Client: Which surface of the target, a fibroblast growth factor from Eumalacostraca, does this 80-residue minibinder cover?

Target: MADCETCCSCWTCPHESSSDSDSGDEPPFPPGLMPVRNEGRSRETQRLNTPAVSSECISKPPSLRDTLLSHPQLSMRKQLFCMTGWNLSMHPDMRVRGTREHYSLHSIMEVRAVGKGEVQIRGVDSGLFLAMTKKGRLYGEPDEFKENTVFVETLSGAFYNYLSRKYAHFGWYVGIKKSGKPKRAHKTEYGQRAVQFLPRHPYPLG

Starting binder: MSEEIKEIEEILEKIKEKLEKKYGGKDVEIEAFYTMNNPPLLAIAINYDTGKKGKEESAVVVAKNIKELKKKLKEYLESI

Backbone model:
């Protein structure tokens, strides 16, 4: 029986990153990716009225100084940054994993309330909803009405936890291992860094 | 405020130097962002490679303001 770790091509470090094929040869007009309207309704308009900020939006991440000097923007969209150092990402092939790519469309999420303390997490690019199987595996679910897409969102200190509502009796959380792979739910436990998330703006402020 | 940011930059540079020296000169990547908490928090992610295959580490420091961030970064610097 072959070991699954070696056949998981998504994290074989050097060749998986090279297969990204980010050569910079994108279509001349990717209009489907850029039209976000969240910033037009922000109450923090003073920061948005600074025209010099837009000059570096597509190059490198903003400097530490620029980040610390900026004000946060209000946004309906967010990234879920795990304390293991990964943004949660959900891909069109229904796979869930962590990414450190700053501008990954697969890591842009909408978290919507479906009950008191209960949310669904929708990948904006894929249209899929974060879900958990009966075996404790995370995946992207196209059917928003399935009960395994609902998570109990709690805030503990600075960190958000996402407990599966359907499998709450097992104590199964959304988690990302230090390796960036999703953590199997039966190995998750309240208090682990792997199940602690910070909500993060999907775009750099400078 | 500008002076406090300069102090934080100096602490982060010391952290970077210490980790790079400890782990064979490999690059340390530092990322800073505000969270979408209410109120917003400051977060610093310090990513480094320990030199072991597949053993990348991430230290994440979270603070409610610049003063607390400086304190926590100094504590982290002393811990490494």
């Amino acid at each position: 029986m072959a070991d699954c770790e070696t056949c998981c091509s998504c994290w074989t470090c050097p060749h998986e990153s090279s297969s990204d094929s980010d050569s910079g040869d994108e279509p001349p007009f990717p209009p489907g990716l850029m039209p976000v309207r969240n910033e037009g309704r922000s109450r923090e308009t003073q920061r948005l009225n600074t025209p010099a900020v837009s000059s570096e939006c597509i190059s490198k991440p903003p400097s530490l100084r620029d980040t610390l000097l900026s004000h946060p923007q209000l946004s309906m969209r967010k990234q879920l940054f795990c304390m293991t150092g990964w943004n949660l990402s959900m891909h069109p092939d229904m796979r869930v994993r962590g990414t450190r790519e700053h501008y990954s469309l697969h890591s842009i999420m909408e978290v919507r309330a479906v009950g008191k303390g209960e949310v669904q997490i929708r990948g904006v690019d894929s249209g899929l909803f974060l879900a958990m199987t009966k075996k404790g595996r995370l995946y992207g679910e196209p059917d928003e009405f399935k009960e395994n897409t609902v998570f109990v969102e709690t805030l503990s200190g600075a960190f958000y936890n996402y407990l599966s509502r359907k499998y709450a009796h097992f104590g199964w959380y959304v988690g990302i291992k230090k390796s960036g792979k999703p953590k199997r739910a039966h190995k998750t436990e309240y208090g682990q860094r792997a199940v602690q998330f910070l909500p993060r703006h999907p775009y750099p402020l400078g | 405020m500008s002076e406090e940011i300069k102090e934080i930059e100096e602490i982060l540079e010391k952290i970077k130097e210490k980790l790079e020296k400890k782990y064979g000169g490999k690059d340390v990547e530092i990322e800073a962002f505000y969270t979408m908490n209410n109120p917003p928090l400051l977060a610093i992610a310090i990513n480094y490679d320990t030199g072991k295959k597949g053993k990348e580490e991430s230290a994440v420091v979270v603070a409610k303001n610049i003063k607390e961030l400086k304190k926590k970064l100094k504590e982290y610097l002393e811990s490494i």

Consultant: It covers a target helix bearing Leu64, Arg65 and Leu68, a hydrophobic patch around Phe81, Met83 and Leu198, and basic residues including Arg100 and Arg200. All structures and outcomes here are computed predictions, and none comes from an assay.

Client: Suppose the first trial puts Tyr34→Arg + Val62→Lys into the binder. Does it bind more poorly?

Consultant: Yes, far more poorly, by prediction. Tyr34 rests on target Pro72 and Val62 on target Met83, but the variant finds no reliable pose. Charge may be costly at either nonpolar contact. The start remains the running best.

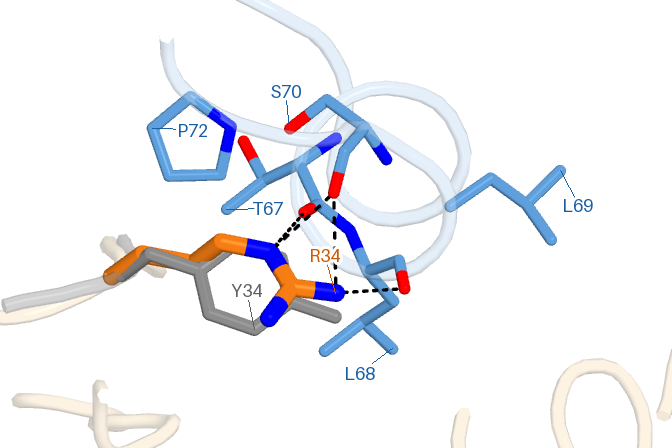
Tyr34→Arg near target Leu68, Ser70 and Pro72, with the old side chain gray, the new one orange and target residues blue. Throughout, dashed lines are the polar contacts of just the one model drawn; some don't hold up in repeat predictions, and the text doesn't count them.

Client: What is the verdict on Ala32→Gly + Phe33→Tyr: tighter, looser or the same?

Consultant: Looser, as modelled. Gly32 gives up alanine's contact with target Thr67, while Tyr33 keeps phenylalanine's partners, target Phe81 and Arg200. The pose shifts. A more flexible strand or a hydroxyl in a greasy site could be responsible.

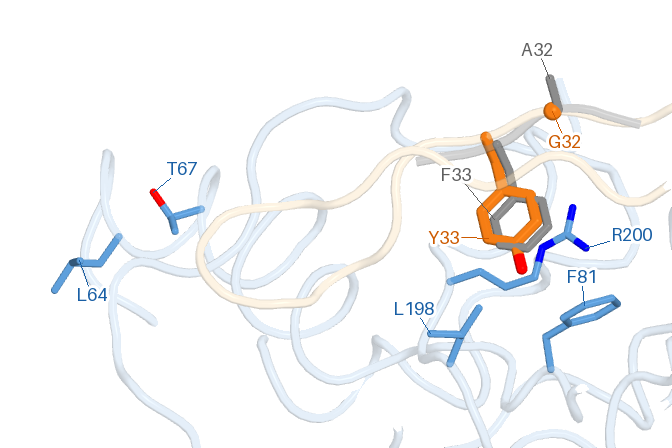
Ala32→Gly + Phe33→Tyr with target Thr67, Phe81 and Arg200.

Client: Does Asn37→Tyr + Ala43→Tyr damage binding?

Consultant: It does; predicted binding suffers badly. Asn37 hydrogen-bonds to the backbone of target Ala158, and Ala43 grazes target Leu198. With two tyrosines, no convincing complex forms, perhaps because one or both lack room.

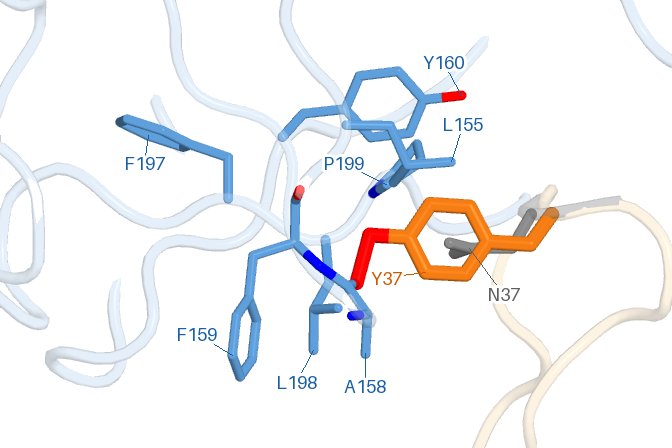
Asn37→Tyr near target Ala158, Tyr160 and Pro199.

Client: Suppose Tyr34→Lys is present alone. Is the binder poorer?

Consultant: No, it is predicted to be far better, and becomes the running best. The ring on target Pro72 gives way to a lysine that only brushes target Arg200 and His201. The binder shifts, bringing its Ala45 onto target Phe81 and losing its Ser58 bond to target Arg193. These contacts hardly explain so large a gain, though the ring is evidently dispensable.

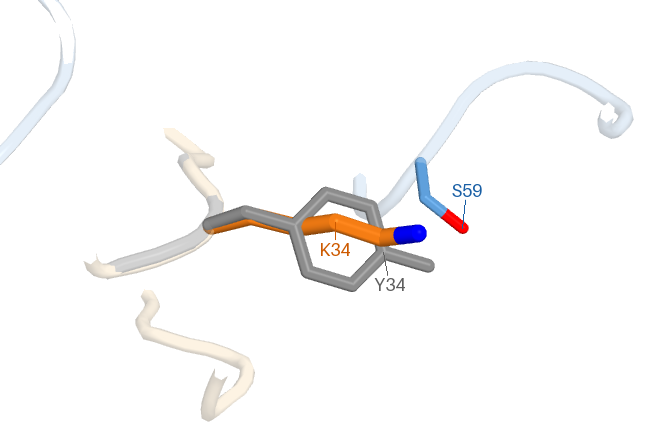
Tyr34→Lys, with the old binder laid onto the new pose, near target Ser59.

Client: Tighter, looser or the same with Lys34→Pro + Met36→Phe?

Consultant: Much looser, in the prediction, so Lys34 and Met36 stay. Phe36 keeps methionine's backbone bond to target Pro199, but trades target Arg200 for Ser75. Pro34 makes only glancing contacts, and the shifted binder lifts its Val62 off target Met83. Proline lacks a backbone NH and may distort the strand, though the rigid phenyl ring could also be at fault.

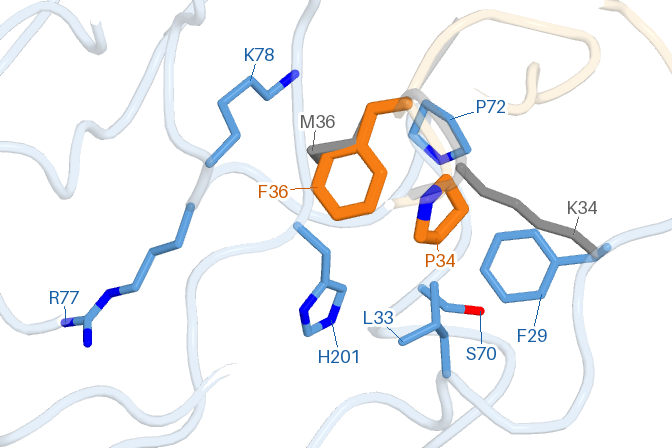
Lys34→Pro + Met36→Phe with target Pro72, Lys78 and His201.

Client: Is Met36→His + Val60→Tyr harmful to binding?

Consultant: Yes, computed binding suffers severely, with no dependable pose left. Met36 lies along target Lys78 and Pro199 through His201, while Val60 sits on target Phe81 and Met83. Both sites may prefer nonpolar side chains to polar rings, but the effects can't be separated.

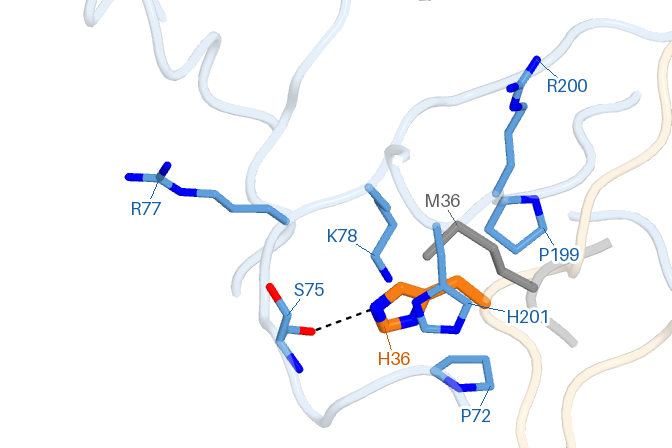
Met36→His near target Lys78, Pro199, Arg200 and His201.

Client: Would Asn37→His + Glu56→Pro make a poorer binder?

Consultant: No, a better one by prediction, and both join the running best. His37 retains the bond to target Ala158's backbone and adds packing on target Tyr160 and Pro199. Pro56 exchanges a salt bridge with target Arg100 for contact with target Trp86 and Ser179. Binder Lys34 also now bonds to target Leu68's backbone. The added packing plausibly helps, though neither substitution can take sole credit.

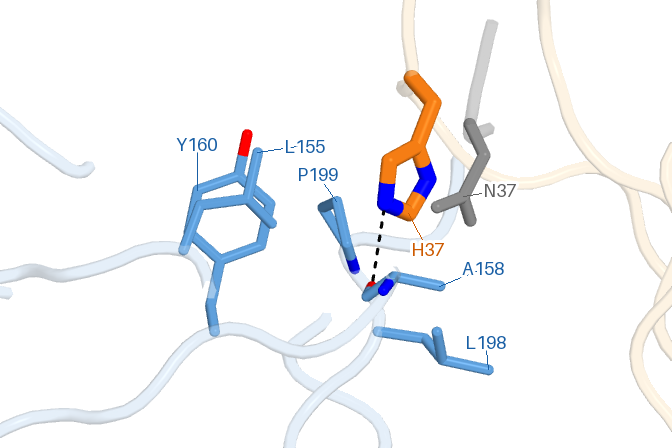
Asn37→His with target Ala158, Tyr160 and Pro199.

Client: What is your verdict on Ser2→Glu + Glu31→Asp?

Consultant: Tighter, as computed, so both are carried forward. Glu2 turns a hydrogen bond with target Arg65 into a salt bridge. The shorter Asp31 still pairs with target Arg200 and touches target His102, which gains a hydrogen bond from binder Glu29. Acids seem to suit these basic partners, whichever substitution matters more.

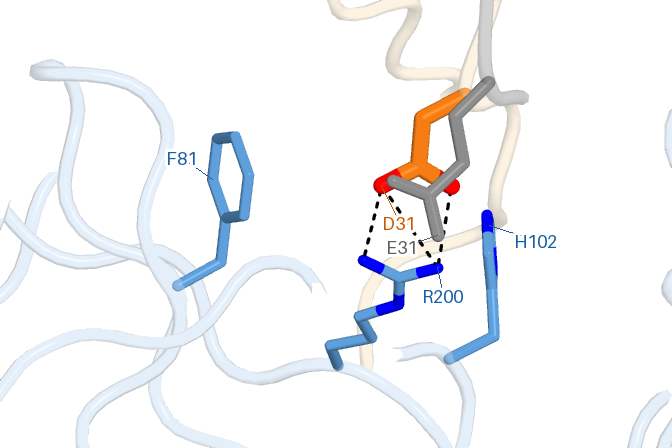
Glu31→Asp with target Phe81, His102 and Arg200.

Client: Assess whether Ile5→Gly + Ala32→Phe hurts binding.

Consultant: It doesn't; predicted binding is stable, and the running best stands. Gly5 loses isoleucine's packing on target Arg65, Leu68 and Leu69, and Phe32 finds no steady partner. As the pose moves, the binder's first helix also loses target Leu64 and the Arg65 salt bridge. Those contacts may contribute little.

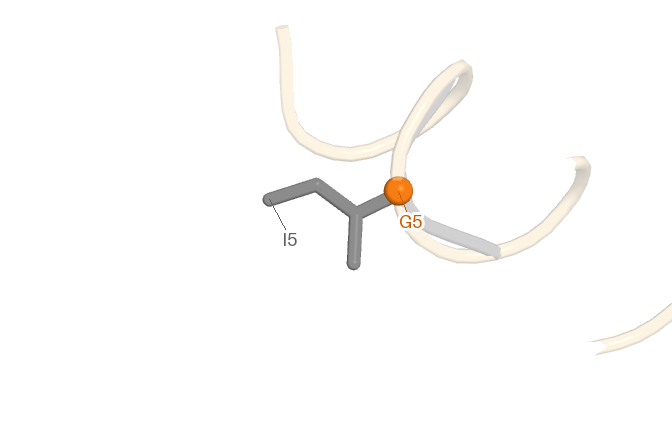
Ile5→Gly, with the old binder laid onto the new pose and no target residue close enough to draw.

Client: Suppose the binder has Glu29→Ser + Asn47→Gln. Is it poorer?

Consultant: Yes, it is expected to be. Ser29 drops glutamate's hydrogen bond to target His102. Gln47 stays on target Arg100 and adds a bond to target Gly85's backbone, but binder His37 leaves target Tyr160 and binder Pro56 leaves target Trp86 and Ser179. The new bond apparently doesn't repay those losses.

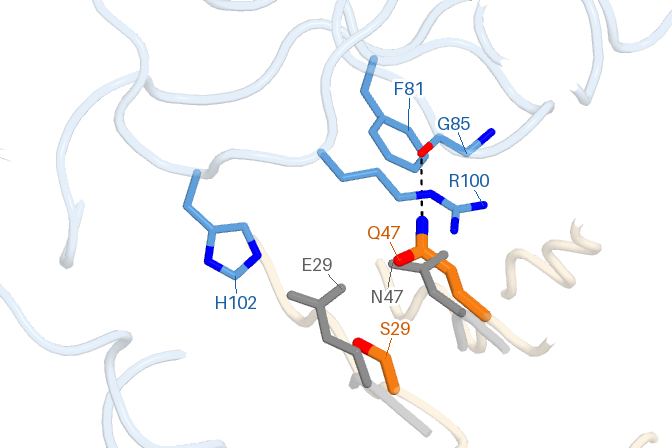
Glu29→Ser + Asn47→Gln with target Gly85, Arg100 and His102.

Client: Is Lys34→Arg + Ala45→Phe tighter, looser or the same?

Consultant: Looser, the predictions say. Arg34 keeps lysine's bonds to the backbone of target Leu68 and Ser70 and adds others, including to target Thr67. Phe45 extends from target Phe81 to Gly85. However, the pose shifts, separating binder Thr35 from target Leu198 and binder Met36 from target Arg200. Extra bulk may be displacing useful packing.

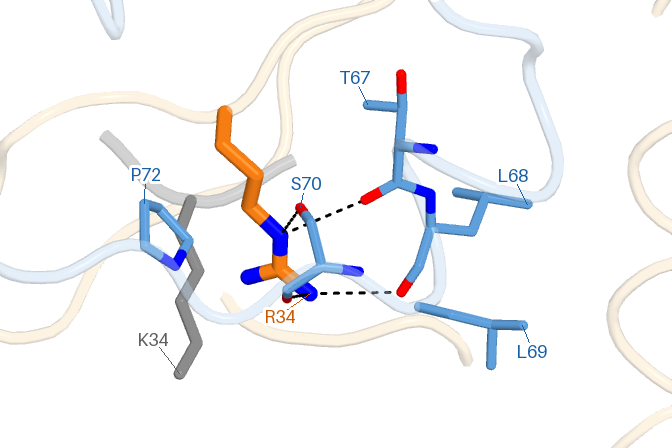
Lys34→Arg with target Thr67, Leu68, Ser70 and Pro72.

Client: Does Ala32→Trp impair binding?

Consultant: No, modelled binding holds steady, and alanine stays. Alanine only skims target Leu64 and Thr67, whereas tryptophan packs on both and hydrogen-bonds to the backbone of target Pro62 and Ser63. Binder Glu9 and Leu12 lose target Leu64 meanwhile, so gains and losses may cancel.

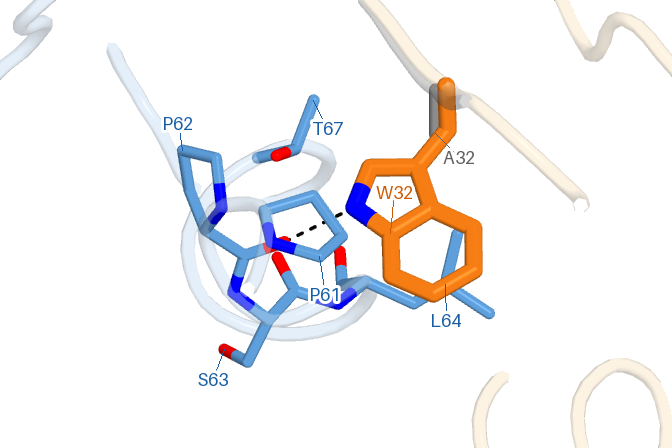
Ala32→Trp with target Pro62, Ser63, Leu64 and Thr67.

Client: With Glu9→Leu + His37→Trp, would the binder be poorer?

Consultant: Yes, far poorer by prediction. Leu9 touches target Leu64, as glutamate does. Trp37 packs more widely and hydrogen-bonds to target Tyr160, but forfeits histidine's bond to target Ala158's backbone. Binder Leu12 and Leu42 also come off the target helix. An oversized ring is one possible cause, and the lost charge at position 9 another.

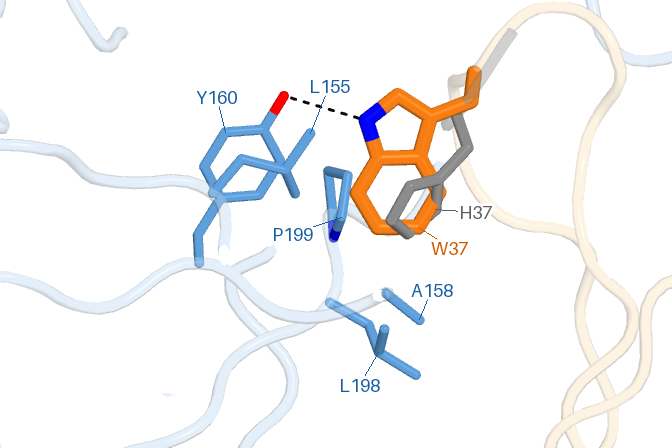
His37→Trp with target Ala158, Tyr160, Leu198 and Pro199.

Client: Give a verdict on Pro56→Gly + Val60→Gly.

Consultant: Looser, as predicted. Gly56 loses proline's contact with target Trp86 and Ser179. Gly60 abandons target Phe81 and Met83, merely grazing target Cys10 and Trp11. Glycine has no side chain to cover these surfaces, and two together may slacken the strand.

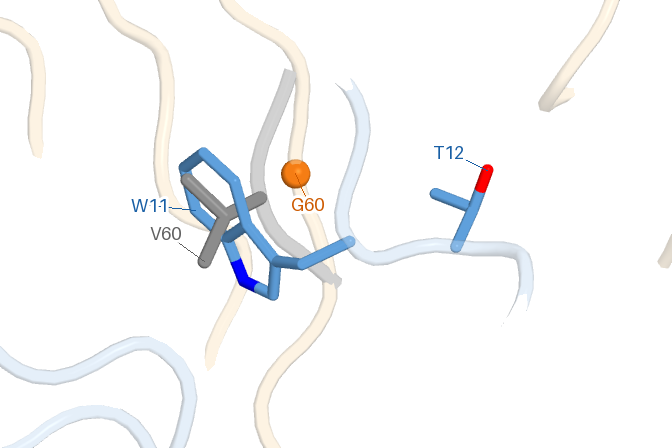
Val60→Gly, with the old binder laid onto the new pose, near target Trp11 and Thr12.

Client: Does Asp31→Ala damage binding?

Consultant: It does; computed binding suffers. Alanine cannot form the salt bridge with target Arg200 and scarcely reaches target His102. Since this substitution comes alone, it is good evidence that the acid matters.

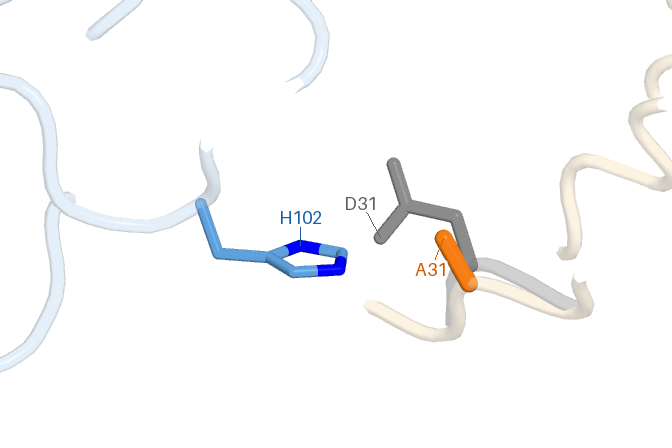
Asp31→Ala, with the old binder laid onto the new pose, near target His102.

Client: Suppose Leu12→Ile is present. Is binding poorer?

Consultant: No, it is predicted to be about as good, and leucine is retained. Isoleucine makes lighter contact with target Leu64, while binder Ile8 picks up target Leu68 and binder Glu9 pairs with target Arg65. The helix seems able to redistribute its contacts.

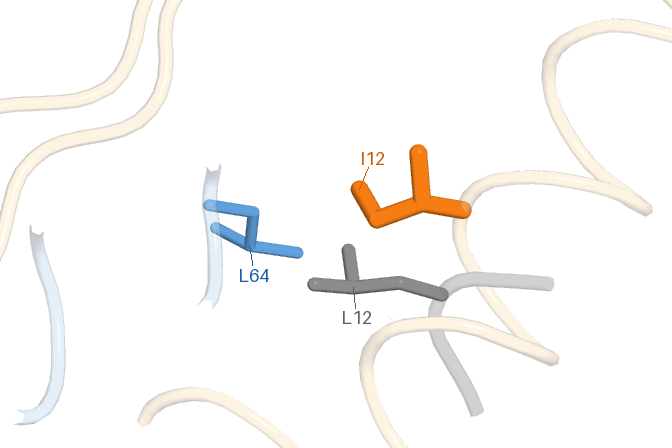
Leu12→Ile beside target Leu64.

Client: Tighter, looser or the same for Leu69→Met, on the binder's second helix?

Consultant: The same, as modelled, so it isn't kept. Leucine touches target Leu68, while methionine has no lasting contact, suggesting that this position is peripheral.

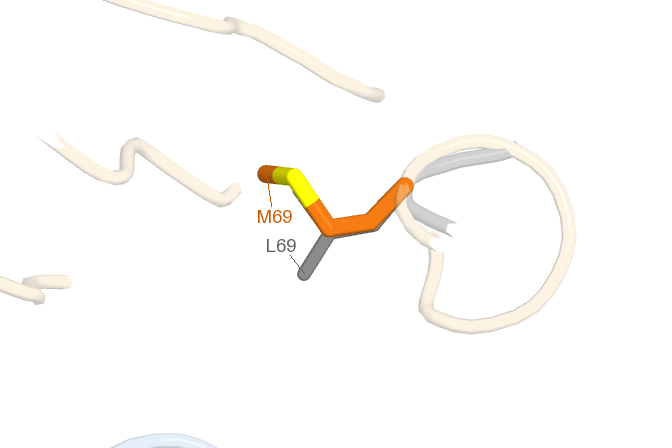
Binder Leu69→Met, with the old binder laid onto the new pose and no target residue close enough to draw.

Client: Which design comes out best overall?

Consultant: The one carrying Ser2→Glu + Glu31→Asp + Tyr34→Lys + Asn37→His + Glu56→Pro. It is predicted to bind far better than the start, with a confidently modelled interface.

Final binder: MEEEIKEIEEILEKIKEKLEKKYGGKDVEIDAFKTMHNPPLLAIAINYDTGKKGKPESAVVVAKNIKELKKKLKEYLESI

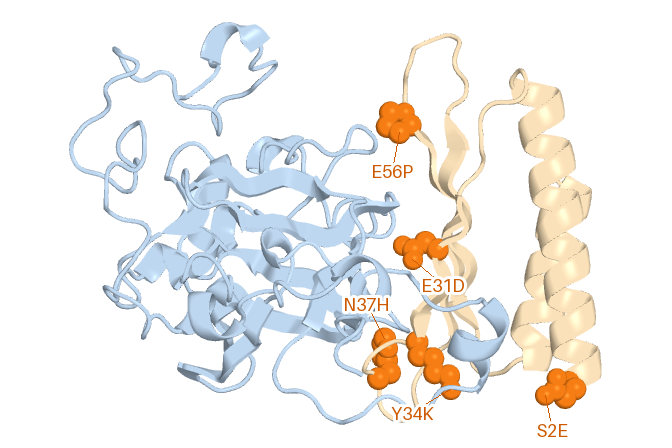
The whole final complex, with the target pale blue, the binder pale orange and side chains that differ from the start as orange spheres.

Client: What does this target want from a binder?

Consultant: The predictions most directly favor lysine over tyrosine at binder position 34, near the end of the target helix, and an acid at 31 facing target Arg200. They also favor keeping nonpolar Phe33, Met36 and Val60 over target Phe81, Met83 and Leu198 through His201. With support only from paired substitutions, they favor histidine at 37 bonding to target Ala158's backbone, proline at 56 against target Trp86, and glutamates at 2 and 29 facing target Arg65 and His102.

Binder positions 5, 12, 32 and 69 appear tolerant. The predictions discourage removing the acid at 31 and, less certainly, stripping 56 and 60 to glycine, putting proline at 34 or charge at 62, or crowding 36, 37, 43, 45 and 60 with large rings. Extra contacts at one position can come with the loss of others across the interface.